User: The target is the bacterial addiction module toxin RelE: MDYNFWFRAPRREGHRDLCRLDGSVRLRVLKALDKIAANPRPSSGSEPGYGKPLGNSGGTNLTGLFKVKLKRDGVRIVYKLEERDGVMLVIVIGMRTDDEVYREAARRKRAHGM

The starting nanobody, numbered sequentially, is: EVQLVESGGGLVQPGGSLRLSCAASRFTDNIPFMYWVRQAPGKGLEWVSEIDQESGTTKYPDSVKGRFTISRDNAKNTLYLQMNSLRPEDTAVYYCAALEFKSRGPYIRPTLYRGQGTLVTVSS

A model of the two together, with the target as the first chain:
């Protein structure tokens, strides 16, 4: 199943993350999101893939989520895959440390019943 | 769908000025950002200017800051780029772009629209 990236409309938290980025970074992130959505799962054998699966560690439950780091801009992207609808749902975009991004992703996951 | 048409490109001498226009089919509250980007011969796309449609805030990279000014006329659905103190390295095809946030059910997808561009040549 091919995916397209999306943000969740009612809360708009991921959408707001995108809007807060500096303009050049935002344009690069949008291009990256399309690329990630084409291969959003982890690499497997010779198959390319961008996502790193996240788990539950230290009281932070991120099971079912994936992460990509954009090294050039120091941007982390956390997302969920909705296989039924072909949706790569963007949860967090942040120019923060892994720990800060993971805490926010966990908060949003809990807040949305994910 | 947002249609964008740039105009105002041409040949200008170093130190000269030029004003680009971008006619948009619509300016809606679903388009929070508009841009000018450029592509010099043999180079990739370079971001040149941004306007946040809600706040009116403008931003520029150091390469053009102080020389270029983005502005808009919402009544005419038109975006402008005033380029002053032009240099040969400003030679490029200039594109207008709009970032629209489209809703589909519970989801929002950002979509970037770009025009076909207008050529600016800065040469003696």
């Amino acid at each position: 199943m091919d995916y397209n990236f999306w943000f969740r409309a009612p809360r708009r938290e991921g959408h707001r993350d995108l809007c807060r980025l500096d303009g050049s970074v935002r344009l690069r992130v949008l291009k990256a999101l399309d690329k990630i959505a084409a291969n959003p799962r982890p690499s497997s054998g010779s198959e390319p893939g961008y996502g790193k699966p996240l788990g539950n560690s230290g009281g932070t439950n991120l099971t079912g989520l994936f992460k990509v780091k954009l090294k050039r801009d120091g941007v982390r992207i956390v997302y969920k895959l909705e296989e039924r609808d072909g949706v790569m749902l963007v949860i967090v975009i942040g120019m923060r440390t892994d720990d800060e991004v993971y805490r926010e992703a966990a908060r949003r996951k809990r807040a949305h019943g994910m | 769908e947002v249609q964008l048409v740039e105009s105002g490109g041409g040949l200008v001498q170093p130190g000269g000025s030029l004003r680009l226009s971008c006619a948009a089919s619509r300016f809606t509250d679903n388009i929070p950002f508009m841009y000018w980007v450029r592509q010099a011969p043999g180079k990739g796309l370079e971001w040149v200017s941004e306007i946040d449609q809600e706040s009116g805030t403008t931003k520029y990279p150091d390469s053009v800051k102080g020389r270029f000014t983005i502005s808009r006329d919402n009544a005419k659905n038109t975006l402008y780029l005033q380029m002053n103190s032009l240099r040969p390295e400003d030679t490029a095809v200039y594109y207008c772009a709009a970032l629209e946030f489209k809703s589909r059910g519970p989801y929002i997808r950002p979509t970037l629209y770009r025009g076909q561009g207008t050529l600016v040549t800065v040469s003696s």

All structures and outcomes here come from prediction, not measurement. What happens with tryptophan in place of the binder's Phe33 and glutamine in place of its Tyr107?

Model: Phe33 touches RelE's Cys19 and Arg26, and Tyr107 its Trp6, Val87 and Leu89. Predicted affinity falls, so the starting design remains the template. Tryptophan adds target His15 and Leu18, but glutamine keeps only Trp6. Losing hydrophobic cover may be the cost, though either mutation could be responsible.

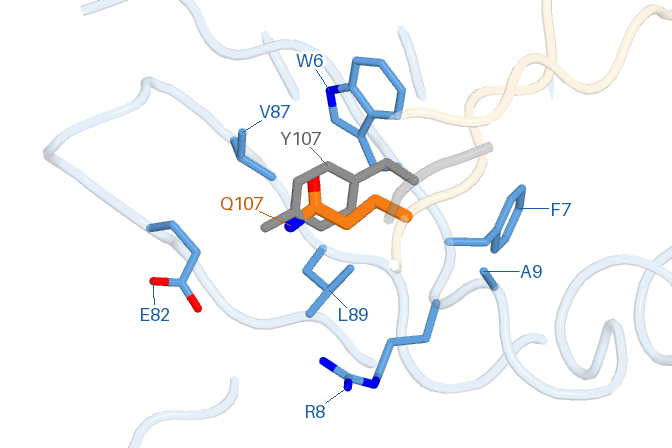
Glutamine (orange) in place of Tyr107 (gray), near RelE's Trp6, Val87 and Leu89 (blue). Throughout, dashed lines are the polar contacts of just the one model drawn; only those that persist from model to model count as bonds in the text.

User: And glycine in place of Pro106, with tryptophan in place of Tyr107?

Model: Pro106 hydrogen-bonds backbone to backbone with target Ala9, while Tyr107 covers that hydrophobic patch. The mutant is predicted to be neutral and is not kept. Glycine preserves the bond and tryptophan reaches target Trp6 and Leu89, suggesting another aromatic can serve.

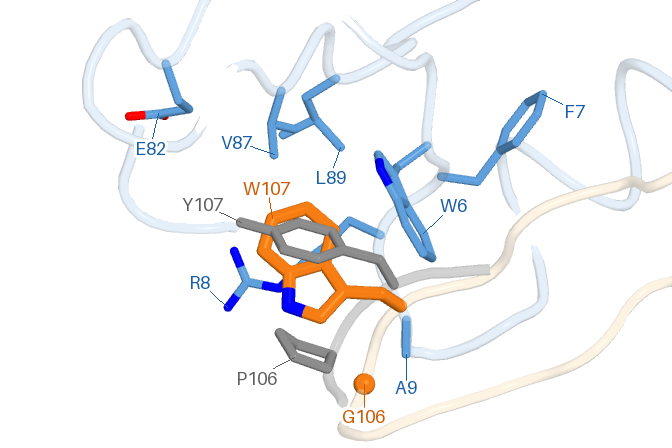
Glycine at 106 and tryptophan at 107, near RelE's Trp6, Ala9 and Leu89.

User: What about glycine in place of both Asn30 and Pro106?

Model: Asn30, in CDR1, has no stable partner; Pro106 bonds to target Ala9. Predicted affinity holds level, and the template stays. The bond survives, presumably because it needs no side chain.

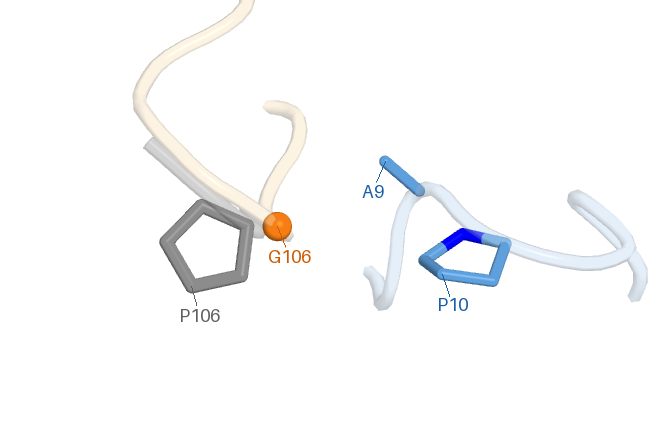
Glycine in place of Pro106, beside RelE's Ala9 and Pro10.

User: Valine in place of Leu99, and lysine in place of Arg109?

Model: Leu99 touches target Leu30. Arg109 lies against RelE's Phe5 and Trp6, hydrogen-bonds to the Phe5 backbone and forms a salt bridge with Asp34. The pair is computed to be neutral, leaving the template unchanged. Valine still reaches Leu30, and lysine retains Trp6 and the hydrogen bond, so the bridge appears dispensable.

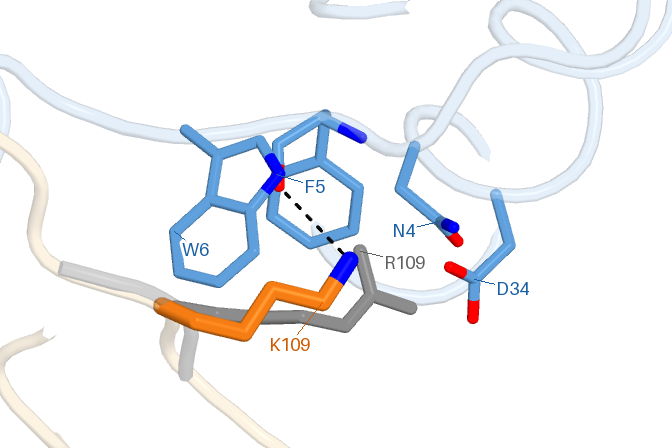
Lysine in place of Arg109, near RelE's Phe5, Trp6 and Asp34.

User: Tyrosine in place of Pro106?

Model: Proline offers only its backbone bond to target Ala9. This mutant ties with the template in silico and is set aside. Tyrosine keeps the bond and adds contact with target Pro10, apparently to little effect.

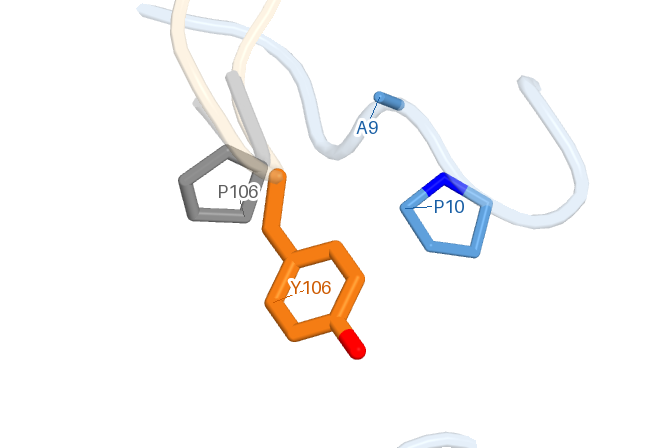
Tyrosine in place of Pro106, beside RelE's Ala9 and Pro10.

User: How about aspartate in place of Ser103, with glutamate in place of Pro106?

Model: Ser103 has no lasting contact, and Pro106 has its bond to target Ala9. Predicted affinity rises, making this the template. Asp103 forms a salt bridge with target Arg12, while Glu106 keeps the backbone bond. The new charge pair is a plausible cause, though neither mutation is tested alone.

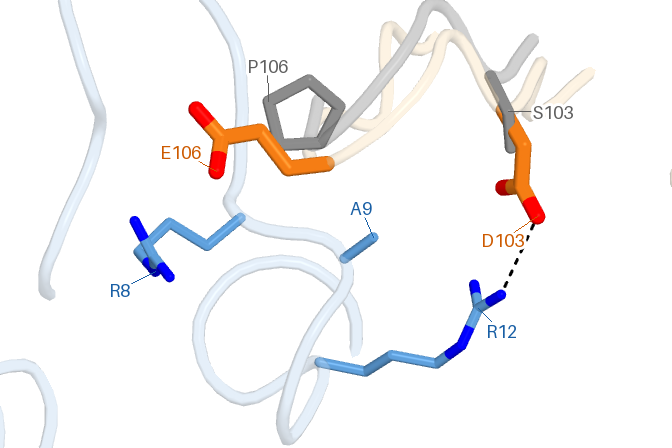
Aspartate at 103 and glutamate at 106, near RelE's Arg8, Ala9 and Arg12.

User: Asparagine in place of Phe101, and isoleucine in place of Arg109?

Model: Phe101 rests on RelE's helical His15, Leu18 and Cys19; Arg109 now meets its Asn4, Phe5, Trp6 and Asp34. The mutant is predicted to be strongly deleterious. Asparagine holds only His15, with a hydrogen bond, and isoleucine only Trp6. Lost hydrophobic and polar contacts may both contribute.

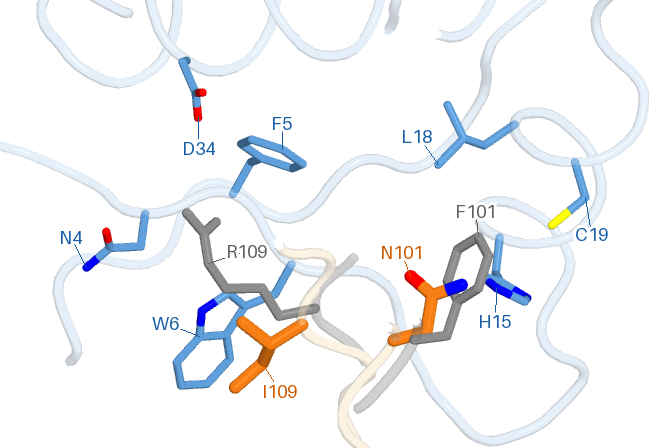
Asparagine at 101 and isoleucine at 109, with RelE's Trp6, His15, Leu18 and Asp34.

User: Lysine in place of Ile108, and methionine in place of Pro110?

Model: Ile108 pairs its backbone with target Phe7 and touches Ala9 and Arg12. Pro110 nestles among RelE's Phe5, Phe7, Leu18 and Leu30. This mutant is far inferior by the score. No reliable binding arrangement emerges, so its contacts are unknown. Lysine might repel Arg12, and losing proline might loosen CDR3.

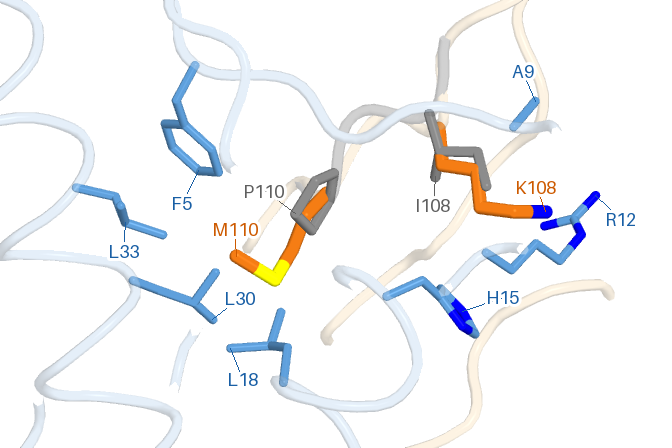
Lysine at 108 and methionine at 110, overlaid on the template's pose near RelE's Phe5, Arg12 and Leu30.

User: What of leucine in place of Glu50, with valine in place of Ile108?

Model: Framework Glu50 forms a salt bridge with target Arg26; Ile108 meets target Phe7, Ala9 and Arg12. Predicted affinity falls sharply. Leucine only grazes Arg26, while valine bonds to and touches Phe7 but loses the other two. The missing charge and shorter reach could both matter.

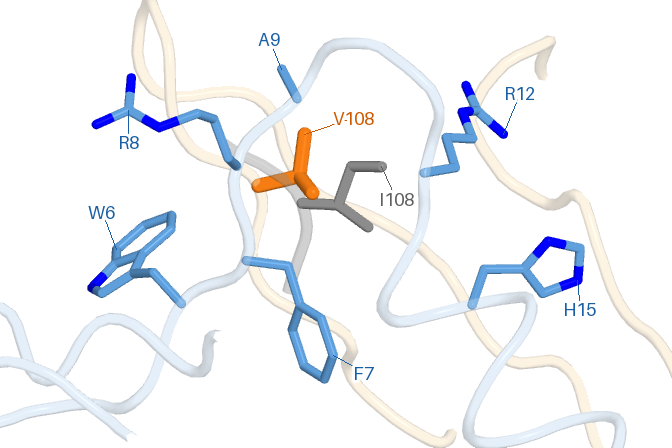
Valine in place of Ile108, near RelE's Phe7, Ala9 and Arg12.

User: Aspartate in place of Phe33, and methionine in place of Gly105?

Model: Phe33 leans on target Cys19 and Arg26, and Gly105 skims target Ala9. The pair is computed to be highly unfavorable. Aspartate hardly reaches Arg26, methionine gains nothing, and the binder's Asp103 loses its bridge. Losing the ring or disturbing CDR3 could explain this.

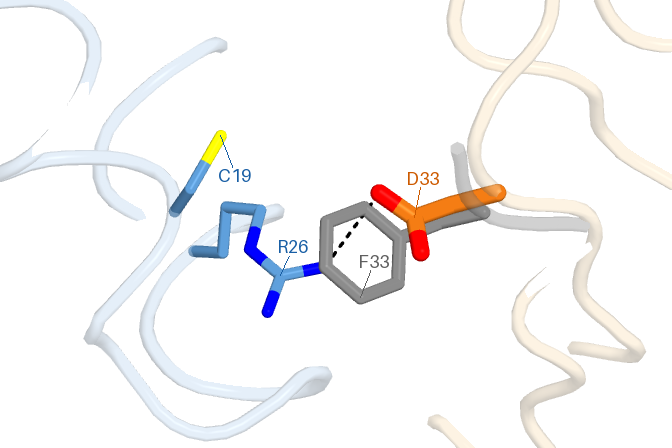
Aspartate in place of Phe33, near RelE's Cys19 and Arg26.

User: Methionine in place of Arg109?

Model: Arginine touches RelE's Asn4 and Trp6 and makes polar links to its Phe5 and Asp34. The mutant underperforms in silico. Methionine retains just Trp6. Since lysine is tolerated, this position probably prefers a positive charge or hydrogen-bond donor.

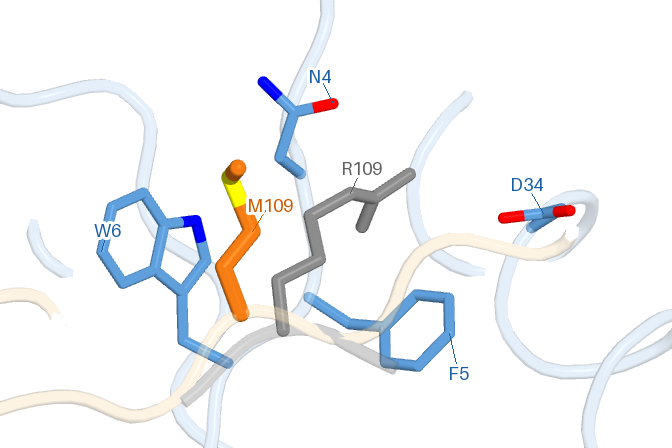
Methionine in place of Arg109, near RelE's Asn4, Phe5, Trp6 and Asp34.

User: Alanine in place of Pro32, and arginine in place of Glu54?

Model: These CDR1 and CDR2 residues make no consistent target contact. The pair is predicted to be beneficial and joins the template. Neither new residue engages RelE, while binder Arg109 trades its links to target Phe5 and Asp34 for a hydrogen bond to Asn4. The contacts do not explain the gain.

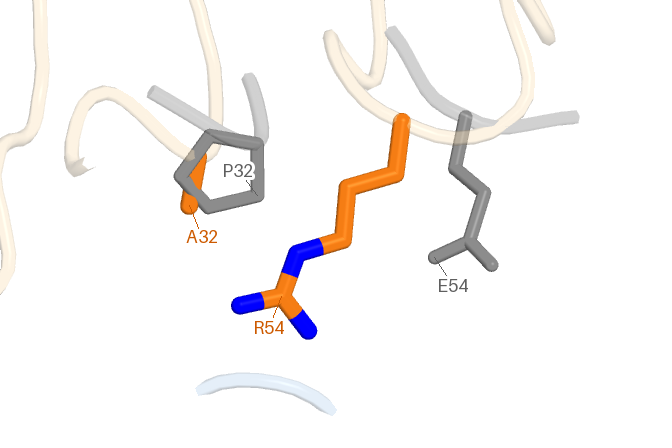
Alanine at 32 and arginine at 54, with no RelE residue close enough to draw.

User: Threonine in place of Arg104?

Model: Arg104 lies against target Trp6. The mutant outperforms the template in silico and replaces it. Threonine has no firm contact, but binder Ile108 gains packing against target Phe7, and binder Pro110 against Trp6, as a few other contacts lapse. A smaller, uncharged residue may let CDR3 settle better.

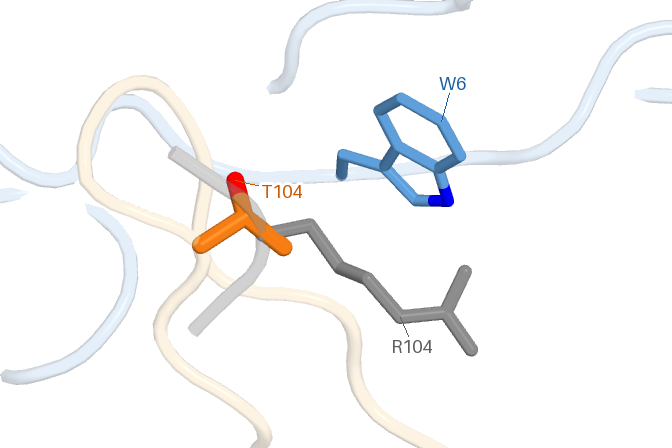
Threonine in place of Arg104, near RelE's Trp6.

User: Tyrosine in place of Phe101, with leucine in place of Ile108?

Model: Phe101 covers RelE's His15, Leu18 and Cys19, and Ile108 its Phe7, Ala9, Arg12 and His15. Predicted affinity falls. Tyrosine hydrogen-bonds to His15 and exchanges Cys19 for Phe7; leucine keeps the backbone bond to Phe7 but no longer packs there. Exact shape seems to matter at one or both positions.

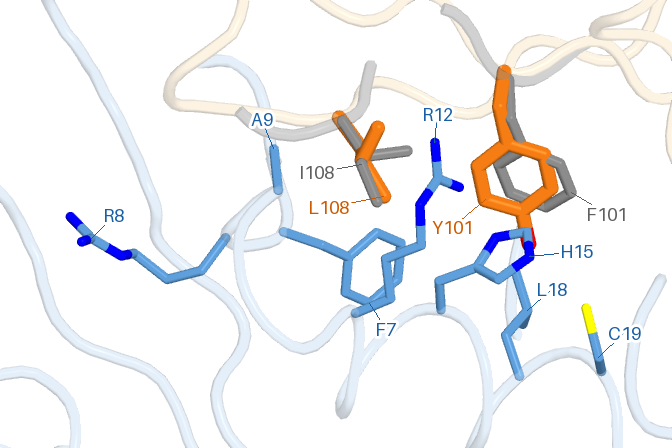
Tyrosine at 101 and leucine at 108, near RelE's Phe7, His15 and Cys19.

User: Glycine in place of both Asp103 and Glu106?

Model: Asp103 pairs with target Arg12, and Glu106 bonds to target Ala9. The mutant is computed to be very unfavorable. The backbone bond persists, but the salt bridge disappears. Because earlier mutants tolerate glycine at 106, losing Asp103 is the likelier cause, perhaps compounded by loop flexibility.

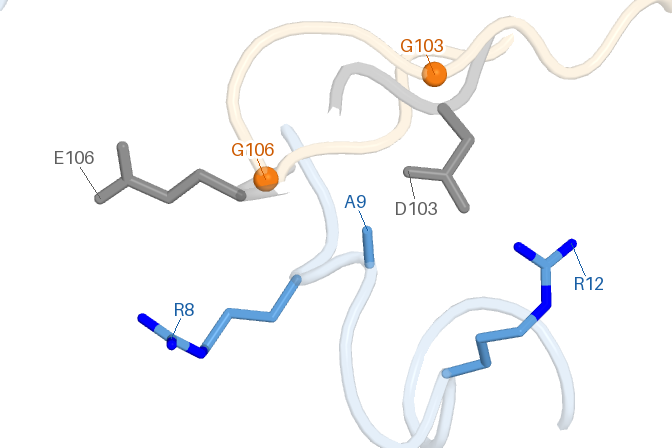
Glycines at 103 and 106, near RelE's Arg8, Ala9 and Arg12.

User: Leucine in place of Glu50, on its own?

Model: Glu50 pairs with target Arg26. The mutant is inferior by the score. Leucine merely brushes target Gly23, and binder Trp47 loses target Leu27. This single mutation suggests that Arg26 needs an acidic partner here.

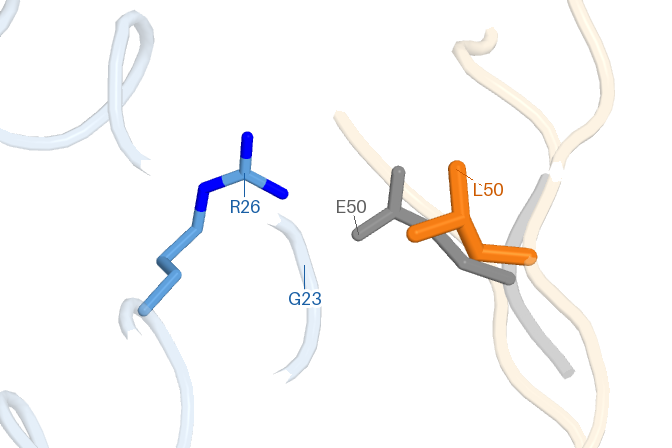
Leucine in place of Glu50, near RelE's Gly23 and Arg26.

User: Which design comes out best, and what does RelE want from a binder?

Model: The best carries Ala32, Arg54, Asp103, Thr104 and Glu106, with a confidently modelled interface and predicted affinity far above the start: EVQLVESGGGLVQPGGSLRLSCAASRFTDNIAFMYWVRQAPGKGLEWVSEIDQRSGTTKYPDSVKGRFTISRDNAKNTLYLQMNSLRPEDTAVYYCAALEFKDTGEYIRPTLYRGQGTLVTVSS

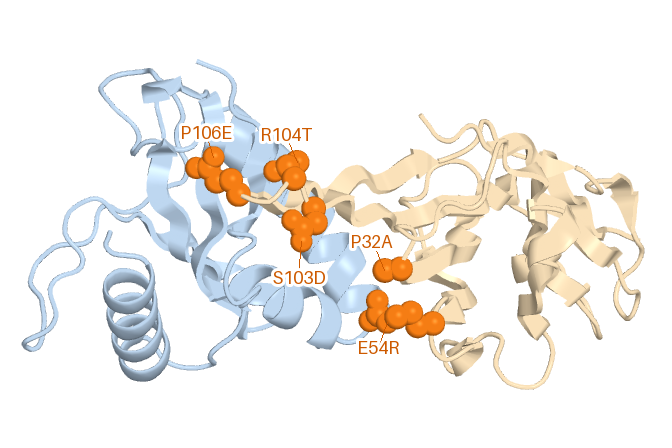
The final complex, with RelE pale blue, the binder pale orange and the changed side chains as orange spheres.

The predictions favor a CDR3 whose backbone, at 106 and 108, bonds to RelE's Ala9 and Phe7. The side chain at 106 can vary. Hydrophobic contact comes from the binder's Phe33 and Phe101 against RelE's helices, and from Ile108, Pro110 and an aromatic at 107 along its strands. Acidic residues at binder positions 50 and 103 suit target Arg26 and Arg12. Position 109 appears to prefer arginine or lysine, although its polar contacts are absent from the final model, and threonine beats arginine at 104.

The predictions argue against removing either acid or making 109 nonpolar. Paired mutations also caution against putting polar residues in place of the hydrophobic anchors, and against even conservative changes at 101 and 108.